Researcher: The site on this carrier domain-containing protein, from Cyanophyceae, sets two kinds of chemistry side by side. There is an oily surface of tryptophan, phenylalanine, valine and proline, and around it sit glutamates, with an arginine close by. A binder has to cover the oily part without leaving charges badly matched. The binder here is a 72-residue minibinder, and these are the two sequences.

Target: MDNFTIKEIESWLVSQLAEYLKVNSGEIEVSEPFARYIMDSSVAVSLTEKLGKWLGVELEPTLFWEYPTIAQVAQYLESFDCNLEDFAF

Starting binder: MSEEARRREIRRLIRLFERLERKMRAWAERDAARVLRRGGPDAERRAARIYAESERRIASLLEYVVNRIRAL

How does the starting design meet that surface?

Modeller: With two helices. On helix 1, the binder's R12 forms a salt bridge with the target's E60, while R19 and K23 both pair with the target's E66. L20 lies against E66, M24 against the target's W65, and W27 against E66 and P68. On helix 2, L61 and Y64 cover the target's T62 and W65, with Y64 also reaching V45 and P61. S60 hydrogen-bonds to W65, and R57 bonds to the backbone of W65. All of this, structures and binding changes alike, is what a model computes; none of it has been observed in an experiment.

Researcher: Start with L20 on helix 1, which rests on the target's E66. What does L20E do?

Modeller: The mutation is predicted to be strongly harmful, so L20 stays. The model finds no reliable placement for E20. A likely reason is charge: the mutation sets an acid beside the target's acidic E66.

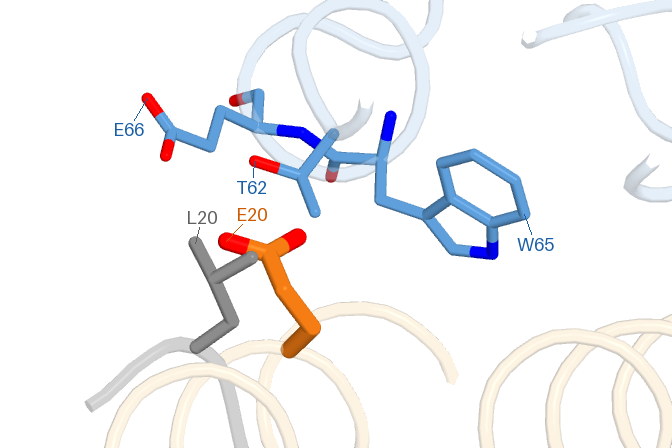
Close-up of L20E, with the old side chain in gray, the new one in orange and the target's T62, W65 and E66 in blue. The close-ups each come from a single predicted structure, whose polar contacts are dashed; the description keeps to bonds found in a majority of the models.

Researcher: Next is a mutant with four mutations: L16E and L20M on helix 1, L61W and Y64V on helix 2. L16 only grazes the target's E60 and T62, but the other three all make real contacts.

Modeller: By the score it is far inferior, and the working design is unchanged. None of the four new side chains settles into a dependable position. Y64V gives up a large aromatic ring that covers the target's V45, P61, T62 and W65, which may contribute, but with four mutations at once no single one can be blamed.

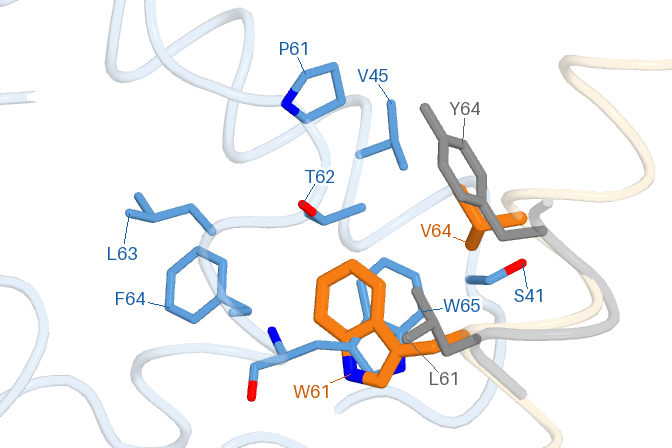
Y64V and L61W, laid onto the earlier design's pose, with the target's V45, P61, T62 and W65 among the residues drawn.

Researcher: Then take L61 alone. L61I keeps the side chain oily and the same size, facing the target's T62 and W65.

Modeller: L61I is predicted to destabilize the complex badly, and L61 is kept. I61 has no trustworthy placement against T62 or W65. Only the branching of the side chain differs, so shape may matter here, though the contacts themselves do not explain so large a loss.

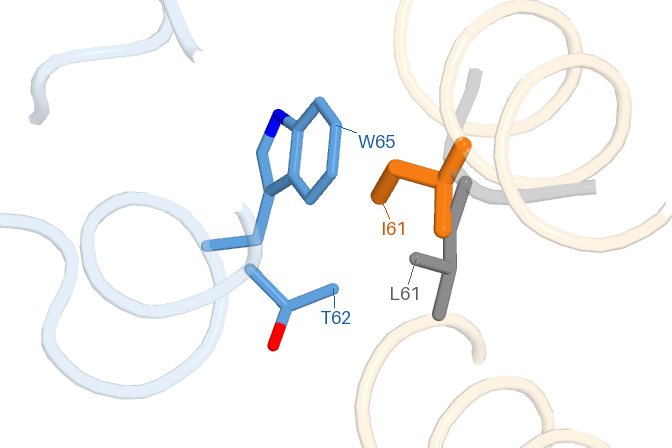
Close-up of L61I with the target's T62 and W65.

Researcher: The same swap can be made on helix 1: L20I, again beside the target's E66.

Modeller: The modelled interface improves, and L20I joins the working design. I20 still packs on E66 and now also on the target's W65, while R57 gains a hydrogen bond to the backbone of the target's F64. The added contact between two oily side chains, I20 and W65, plausibly helps.

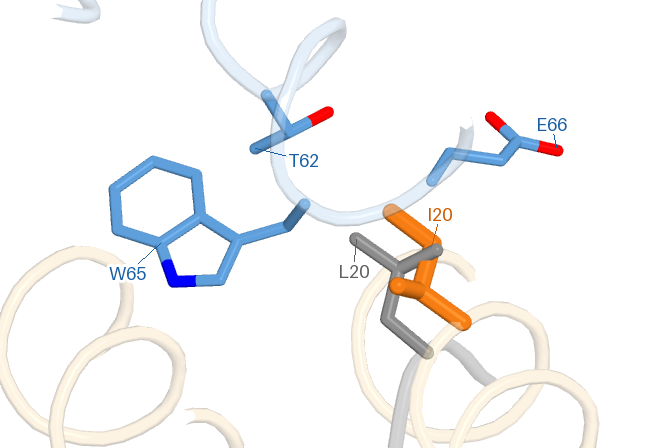
Close-up of L20I with the target's T62, W65 and E66.

Researcher: With I20 in place, L16 packs on the target's E60. What about L16R, which puts a positive charge near those glutamates?

Modeller: L16R is predicted to be harmful, and L16 remains. That is surprising from the contacts, since R16 forms salt bridges with the target's E60 and E66 and also packs on T62. R57 loses its bond to the F64 backbone, which may be part of the cost, but the contacts do not settle it.

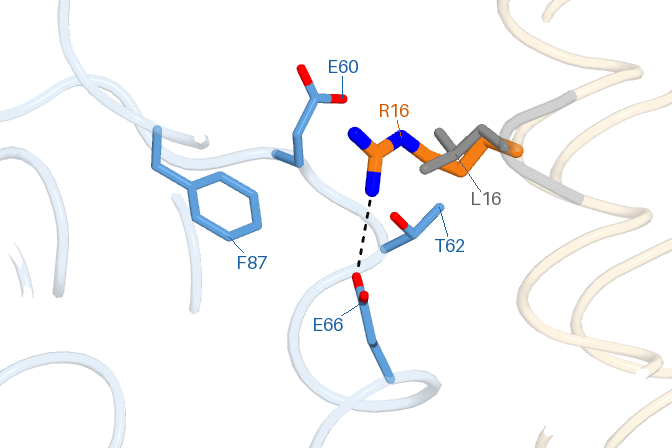
Close-up of L16R with the target's E60, T62, E66 and F87.

Researcher: Y64 on helix 2 covers the target's V45, T62 and W65. How does Y64H fare?

Modeller: Far worse than the working design, which keeps Y64. The model cannot place H64 with any assurance. Histidine is smaller and more polar than tyrosine, so it probably covers this oily patch less well.

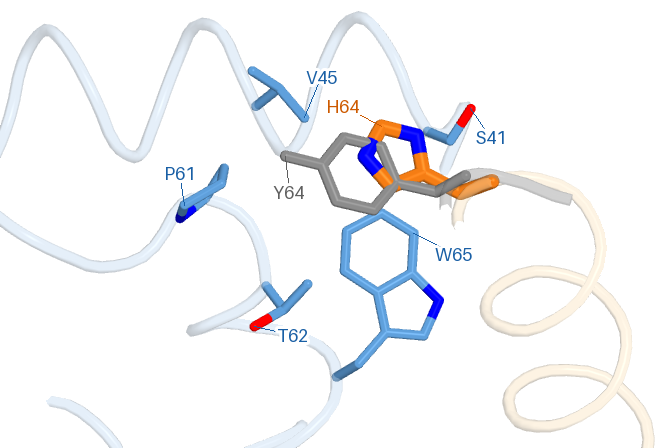
Close-up of Y64H with the target's V45, P61, T62 and W65 among the residues drawn.

Researcher: R19 pairs with the target's E66. R19M keeps a long side chain but removes the charge.

Modeller: The mutant is inferior by a wide margin, and R19 stays. M19 has no dependable position in the model. Methionine cannot form a salt bridge, so E66 probably loses a partner that matters.

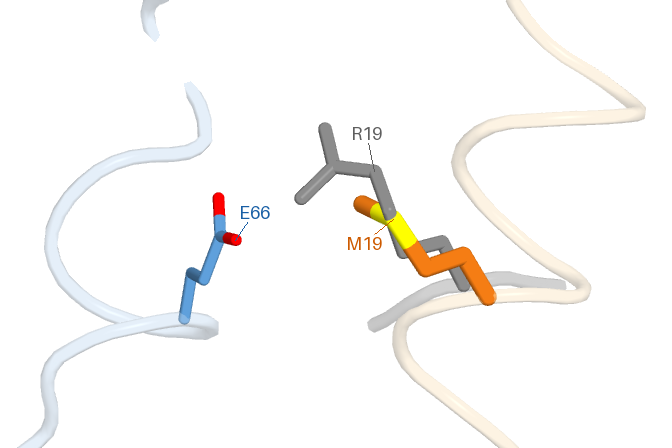
R19M, laid onto the earlier design's pose, with the target's E66.

Researcher: And R12, the partner of the target's E60? R12E reverses its charge.

Modeller: That mutation is predicted to destabilize the complex severely, so R12 is retained. E12 holds no lasting contact with the target. L16 comes away from E60 and L61 from T62, although I20 gains T62. Two acids facing each other, E12 and E60, would be expected to repel.

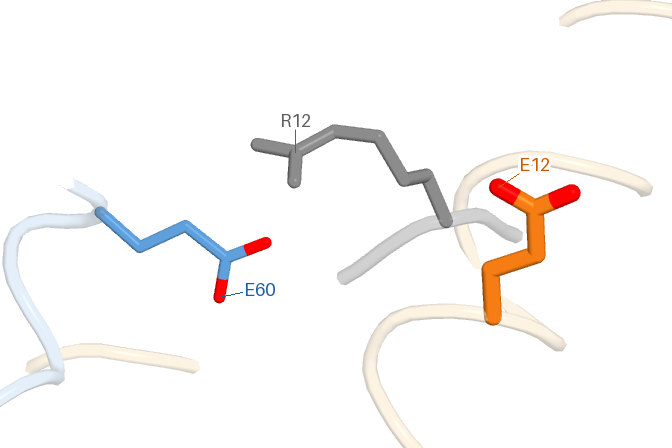
Close-up of R12E with the target's E60.

Researcher: Another mutant combines I20L, M24Y, R57Q and Y64F. The first two sit near the target's W65, R57 bonds to the backbones of F64 and W65, and Y64 covers V45, T62 and W65.

Modeller: The modelled interface deteriorates sharply, and none of the four is carried forward. All four new side chains lack a reliable placement. R57Q may weaken the bonding to the target's backbone, but the mutations are not separated, so the cause stays open.

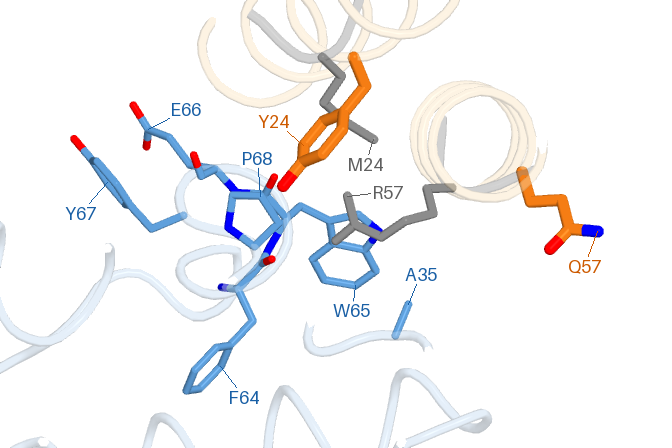
M24Y and R57Q, laid onto the earlier design's pose, with the target's F64, W65, E66 and P68 among the residues drawn.

Researcher: M24 packs on the target's W65. Does M24W offer a better partner, ring against ring?

Modeller: No, it is predicted to be very harmful, and M24 stays. W24 finds no settled position beside W65. Tryptophan is much bulkier than methionine, so crowding is a reasonable suspicion.

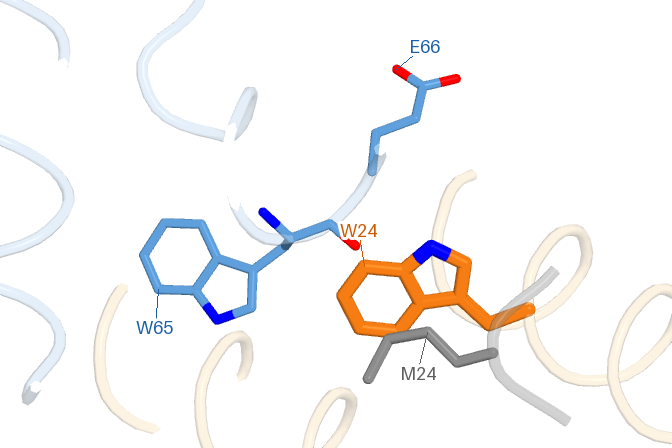
Close-up of M24W with the target's W65 and E66.

Researcher: R57 on helix 2 lies next to the target's F64 and W65 and bonds to the backbone of both. What does R57Y do?

Modeller: R57Y is predicted to stabilize the complex by a large margin, and it enters the working design. Y57 keeps both hydrogen bonds and also packs on the target's F34, A35, F64 and W65. Nearby, E53 now packs on A35 and I20 on T62. There are losses too: R12 no longer pairs with E60, L16 leaves E60, L61 leaves T62, and R49 sits near the target's R36, which has the same charge. The aromatic ring probably suits this oily pocket better than a charged side chain.

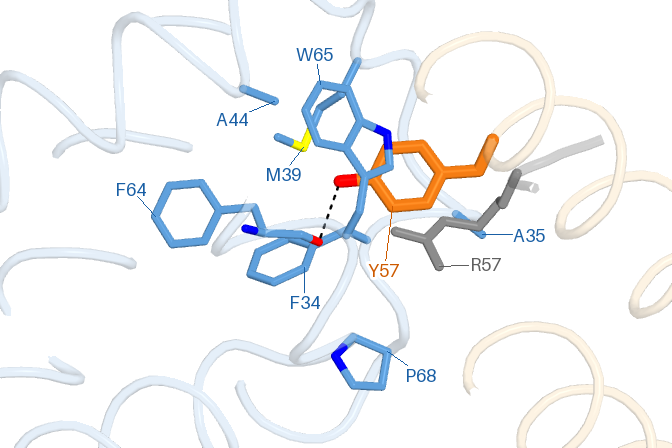
Close-up of R57Y with the target's F34, A35, F64 and W65 among the residues drawn.

Researcher: Now K23L, W27T, Y57H and Y64F together. K23 rests on the target's E66 and bonds to its backbone, W27 touches P68, and Y57 and Y64 are the two tyrosines on the oily surface.

Modeller: This mutant ranks far below the working design, which does not change. None of the new side chains is placed with confidence. Y57H replaces a tyrosine with a smaller, more polar ring, a plausible weakness, but the group hides each mutation's share.

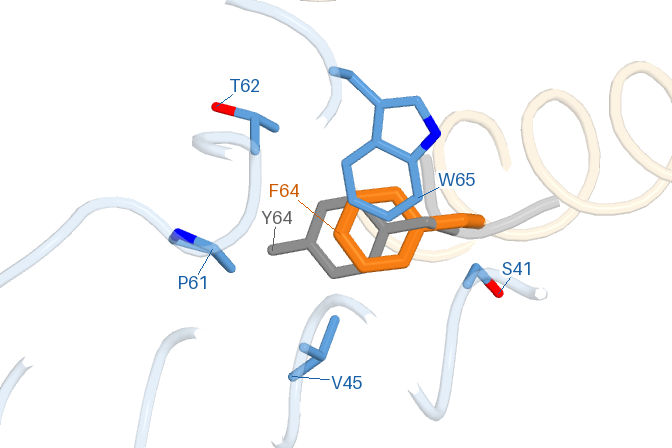
Close-up of Y64F with the target's V45, P61, T62 and W65 among the residues drawn.

Researcher: L16 now only brushes the target's T62. What happens with L16A?

Modeller: It is predicted to be harmless, with no real change in either direction, and the working design keeps L16. A16 has no steady contact with the target, while R12 regains its salt bridge with E60. Since L16 does so little here, trimming it probably costs little.

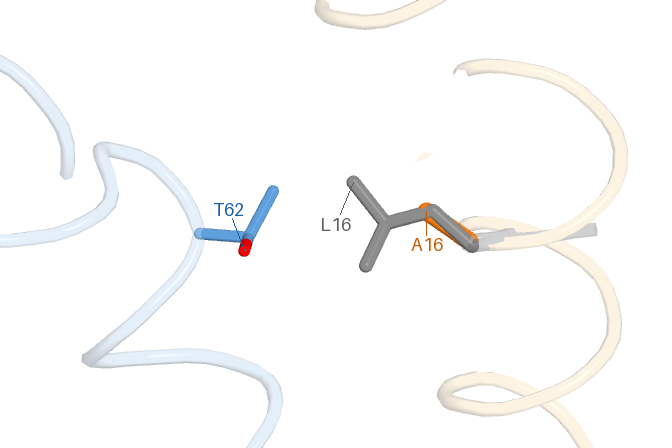
Close-up of L16A with the target's T62.

Researcher: L61W came up earlier within a group. What does it do alone, against the target's W65?

Modeller: Alone, it is still strongly harmful, and L61 stays. The model has no firm position for W61. The larger side chain may simply lack room.

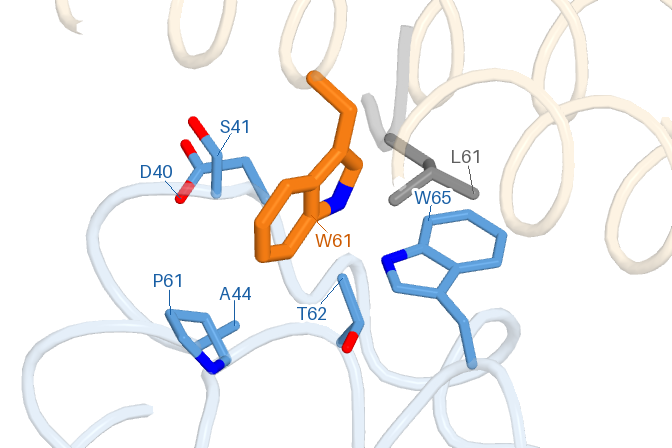
Close-up of L61W with the target's S41, P61, T62 and W65 among the residues drawn.

Researcher: Next, I20N, M24F, Y57L and E63D. E63 on helix 2 barely reaches the target's S41; the other three all touch W65.

Modeller: By the score this mutant is far inferior, and all four are dropped. L57 keeps the target's A35 and W65 but loses F34, F64 and both hydrogen bonds. N20 only skims W65 and E66. F24 still packs on W65, D63 gains a hydrogen bond to S41, and L16 gains T62. The lost contacts at 57 and 20 are likely contributors, though their shares cannot be separated.

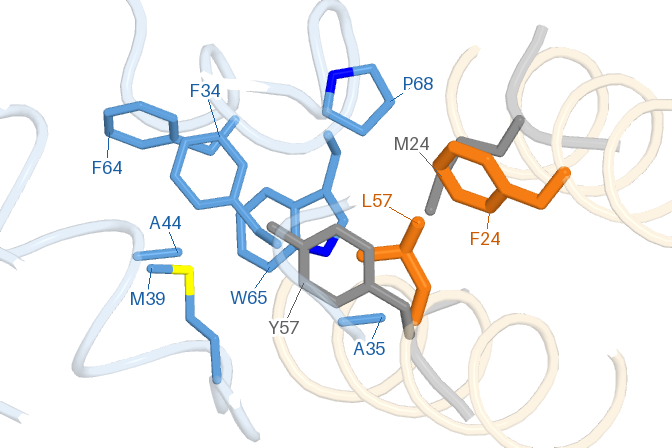
Close-up of Y57L and M24F with the target's F34, A35, F64 and W65 among the residues drawn.

Researcher: Consider A26E, R56I, L62R and E63R. R56 bonds to the backbone of the target's A35, E63 grazes S41, and A26 and L62 do not touch the target.

Modeller: The complex is predicted to be heavily destabilized, and the working design stands. All four replacements are poorly placed. Isoleucine cannot make the side-chain hydrogen bond that R56 makes, which may matter, but nothing isolates it from the other three.

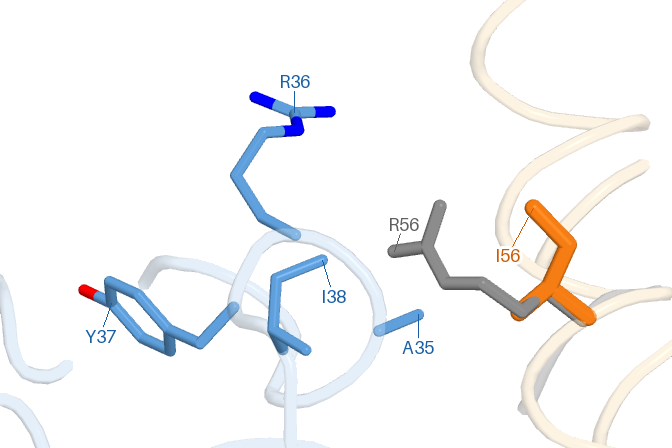
R56I, laid onto the earlier design's pose, with the target's A35, R36, Y37 and I38.

Researcher: And L16N, I20V, E53D and L61N? E53 packs on the target's A35 and R36 and forms a salt bridge with R36.

Modeller: The mutant is much worse, so none is kept. D53 merely grazes A35 and loses R36, perhaps because aspartate is shorter. V20 holds W65 and E66 but not T62, N61 still packs on W65, and N16 grazes T62 as L16 does. R12 regains E60, M24 moves from W65 to P68, and W27 loses P68. How the harm divides among the mutations is unknown.

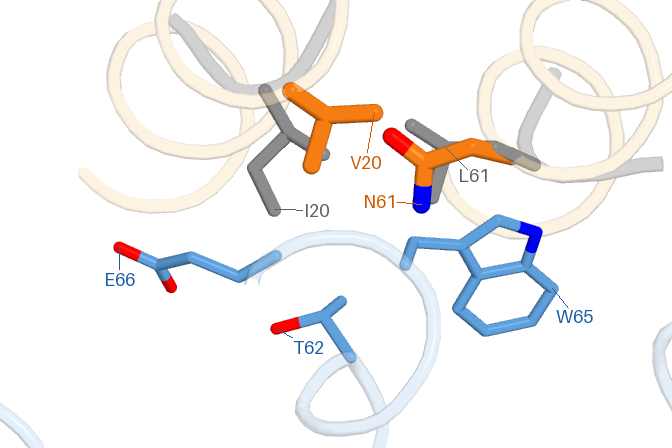
Close-up of I20V and L61N with the target's T62, W65 and E66.

Researcher: Then K23S, R49I, E53V and S54F. R49 sits near the target's R36, and S54 grazes A35.

Modeller: The modelled interface deteriorates greatly, and the working design is untouched. No new side chain is placed reliably. R49I removes a like charge near R36, but E53V also removes the acid that pairs with R36. That second change may hurt, though the group does not prove it.

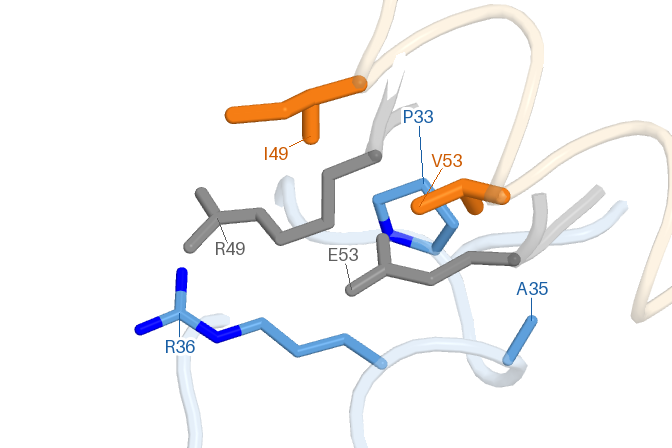
Close-up of E53V and R49I with the target's P33, A35 and R36.

Researcher: Now K23N, M24L, W27D and E63D, with three changes on helix 1 and one on helix 2.

Modeller: The group is predicted to be helpful, and all four mutations join the working design. D63 hydrogen-bonds to the target's S41, and L24 packs on P68 where M24 packed on W65. Other contacts shrink: N23 has no steady contact, D27 barely reaches P68, and I20 loses T62. The new bond at S41 may help, but no mutation here can be credited alone.

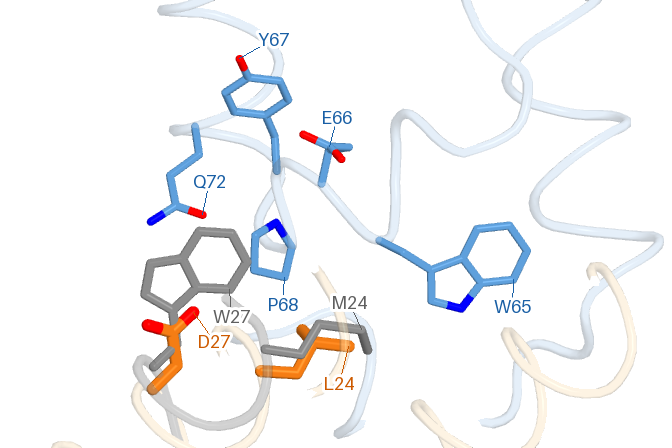
Close-up of W27D and M24L with the target's W65, E66 and P68 among the residues drawn.

Researcher: So which design is best overall?

Modeller: This one, which carries L20I, K23N, M24L, W27D, R57Y and E63D. It is predicted to be far superior to the start.

Final binder: MSEEARRREIRRLIRLFERIERNLRADAERDAARVLRRGGPDAERRAARIYAESERYIASLLDYVVNRIRAL

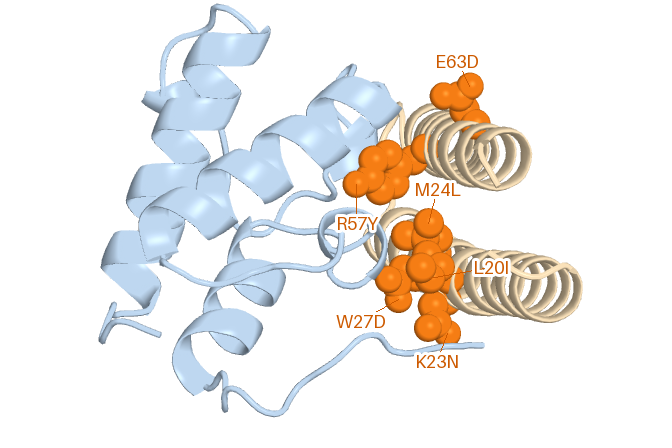
The whole final complex, with the target in pale blue, the binder in pale orange and the side chains that differ from the start as orange spheres.

Researcher: What does this target want from a binder?

Modeller: Above all, the predictions favor an aromatic side chain at 57 that also hydrogen-bonds. Y57 covers the target's F34, A35, F64 and W65, and R57Y is the clearest gain. Y64 should stay large and aromatic over V45, P61, T62 and W65: histidine alone is harmful there, while phenylalanine and valine are tested only in harmful groups.

Position 61 favors leucine against W65, since isoleucine and tryptophan each fail alone. Position 20 favors isoleucine against W65 and E66. Glutamate is harmful there, and the other replacements appear only in failing groups. At 24, tryptophan is harmful alone, while leucine is acceptable within a helpful group.

For charge, the predictions favor a positive R19 facing E66, and they disfavor an acid at 12 facing E60. The R12 salt bridge itself looks dispensable, because the large gain from R57Y comes without it. More positive charge is not automatically better either, as L16R shows, whereas L16A is harmless.

The rest is less certain. E53 beside A35 and R36, R56 on the A35 backbone, and D63 on S41 all belong to the best interface, and S60 bonds to W65, but none of these is tested alone. What to avoid is clearer: acids beside the target's glutamates, oversized rings at 24 and 61, and small or polar replacements for the two tyrosines.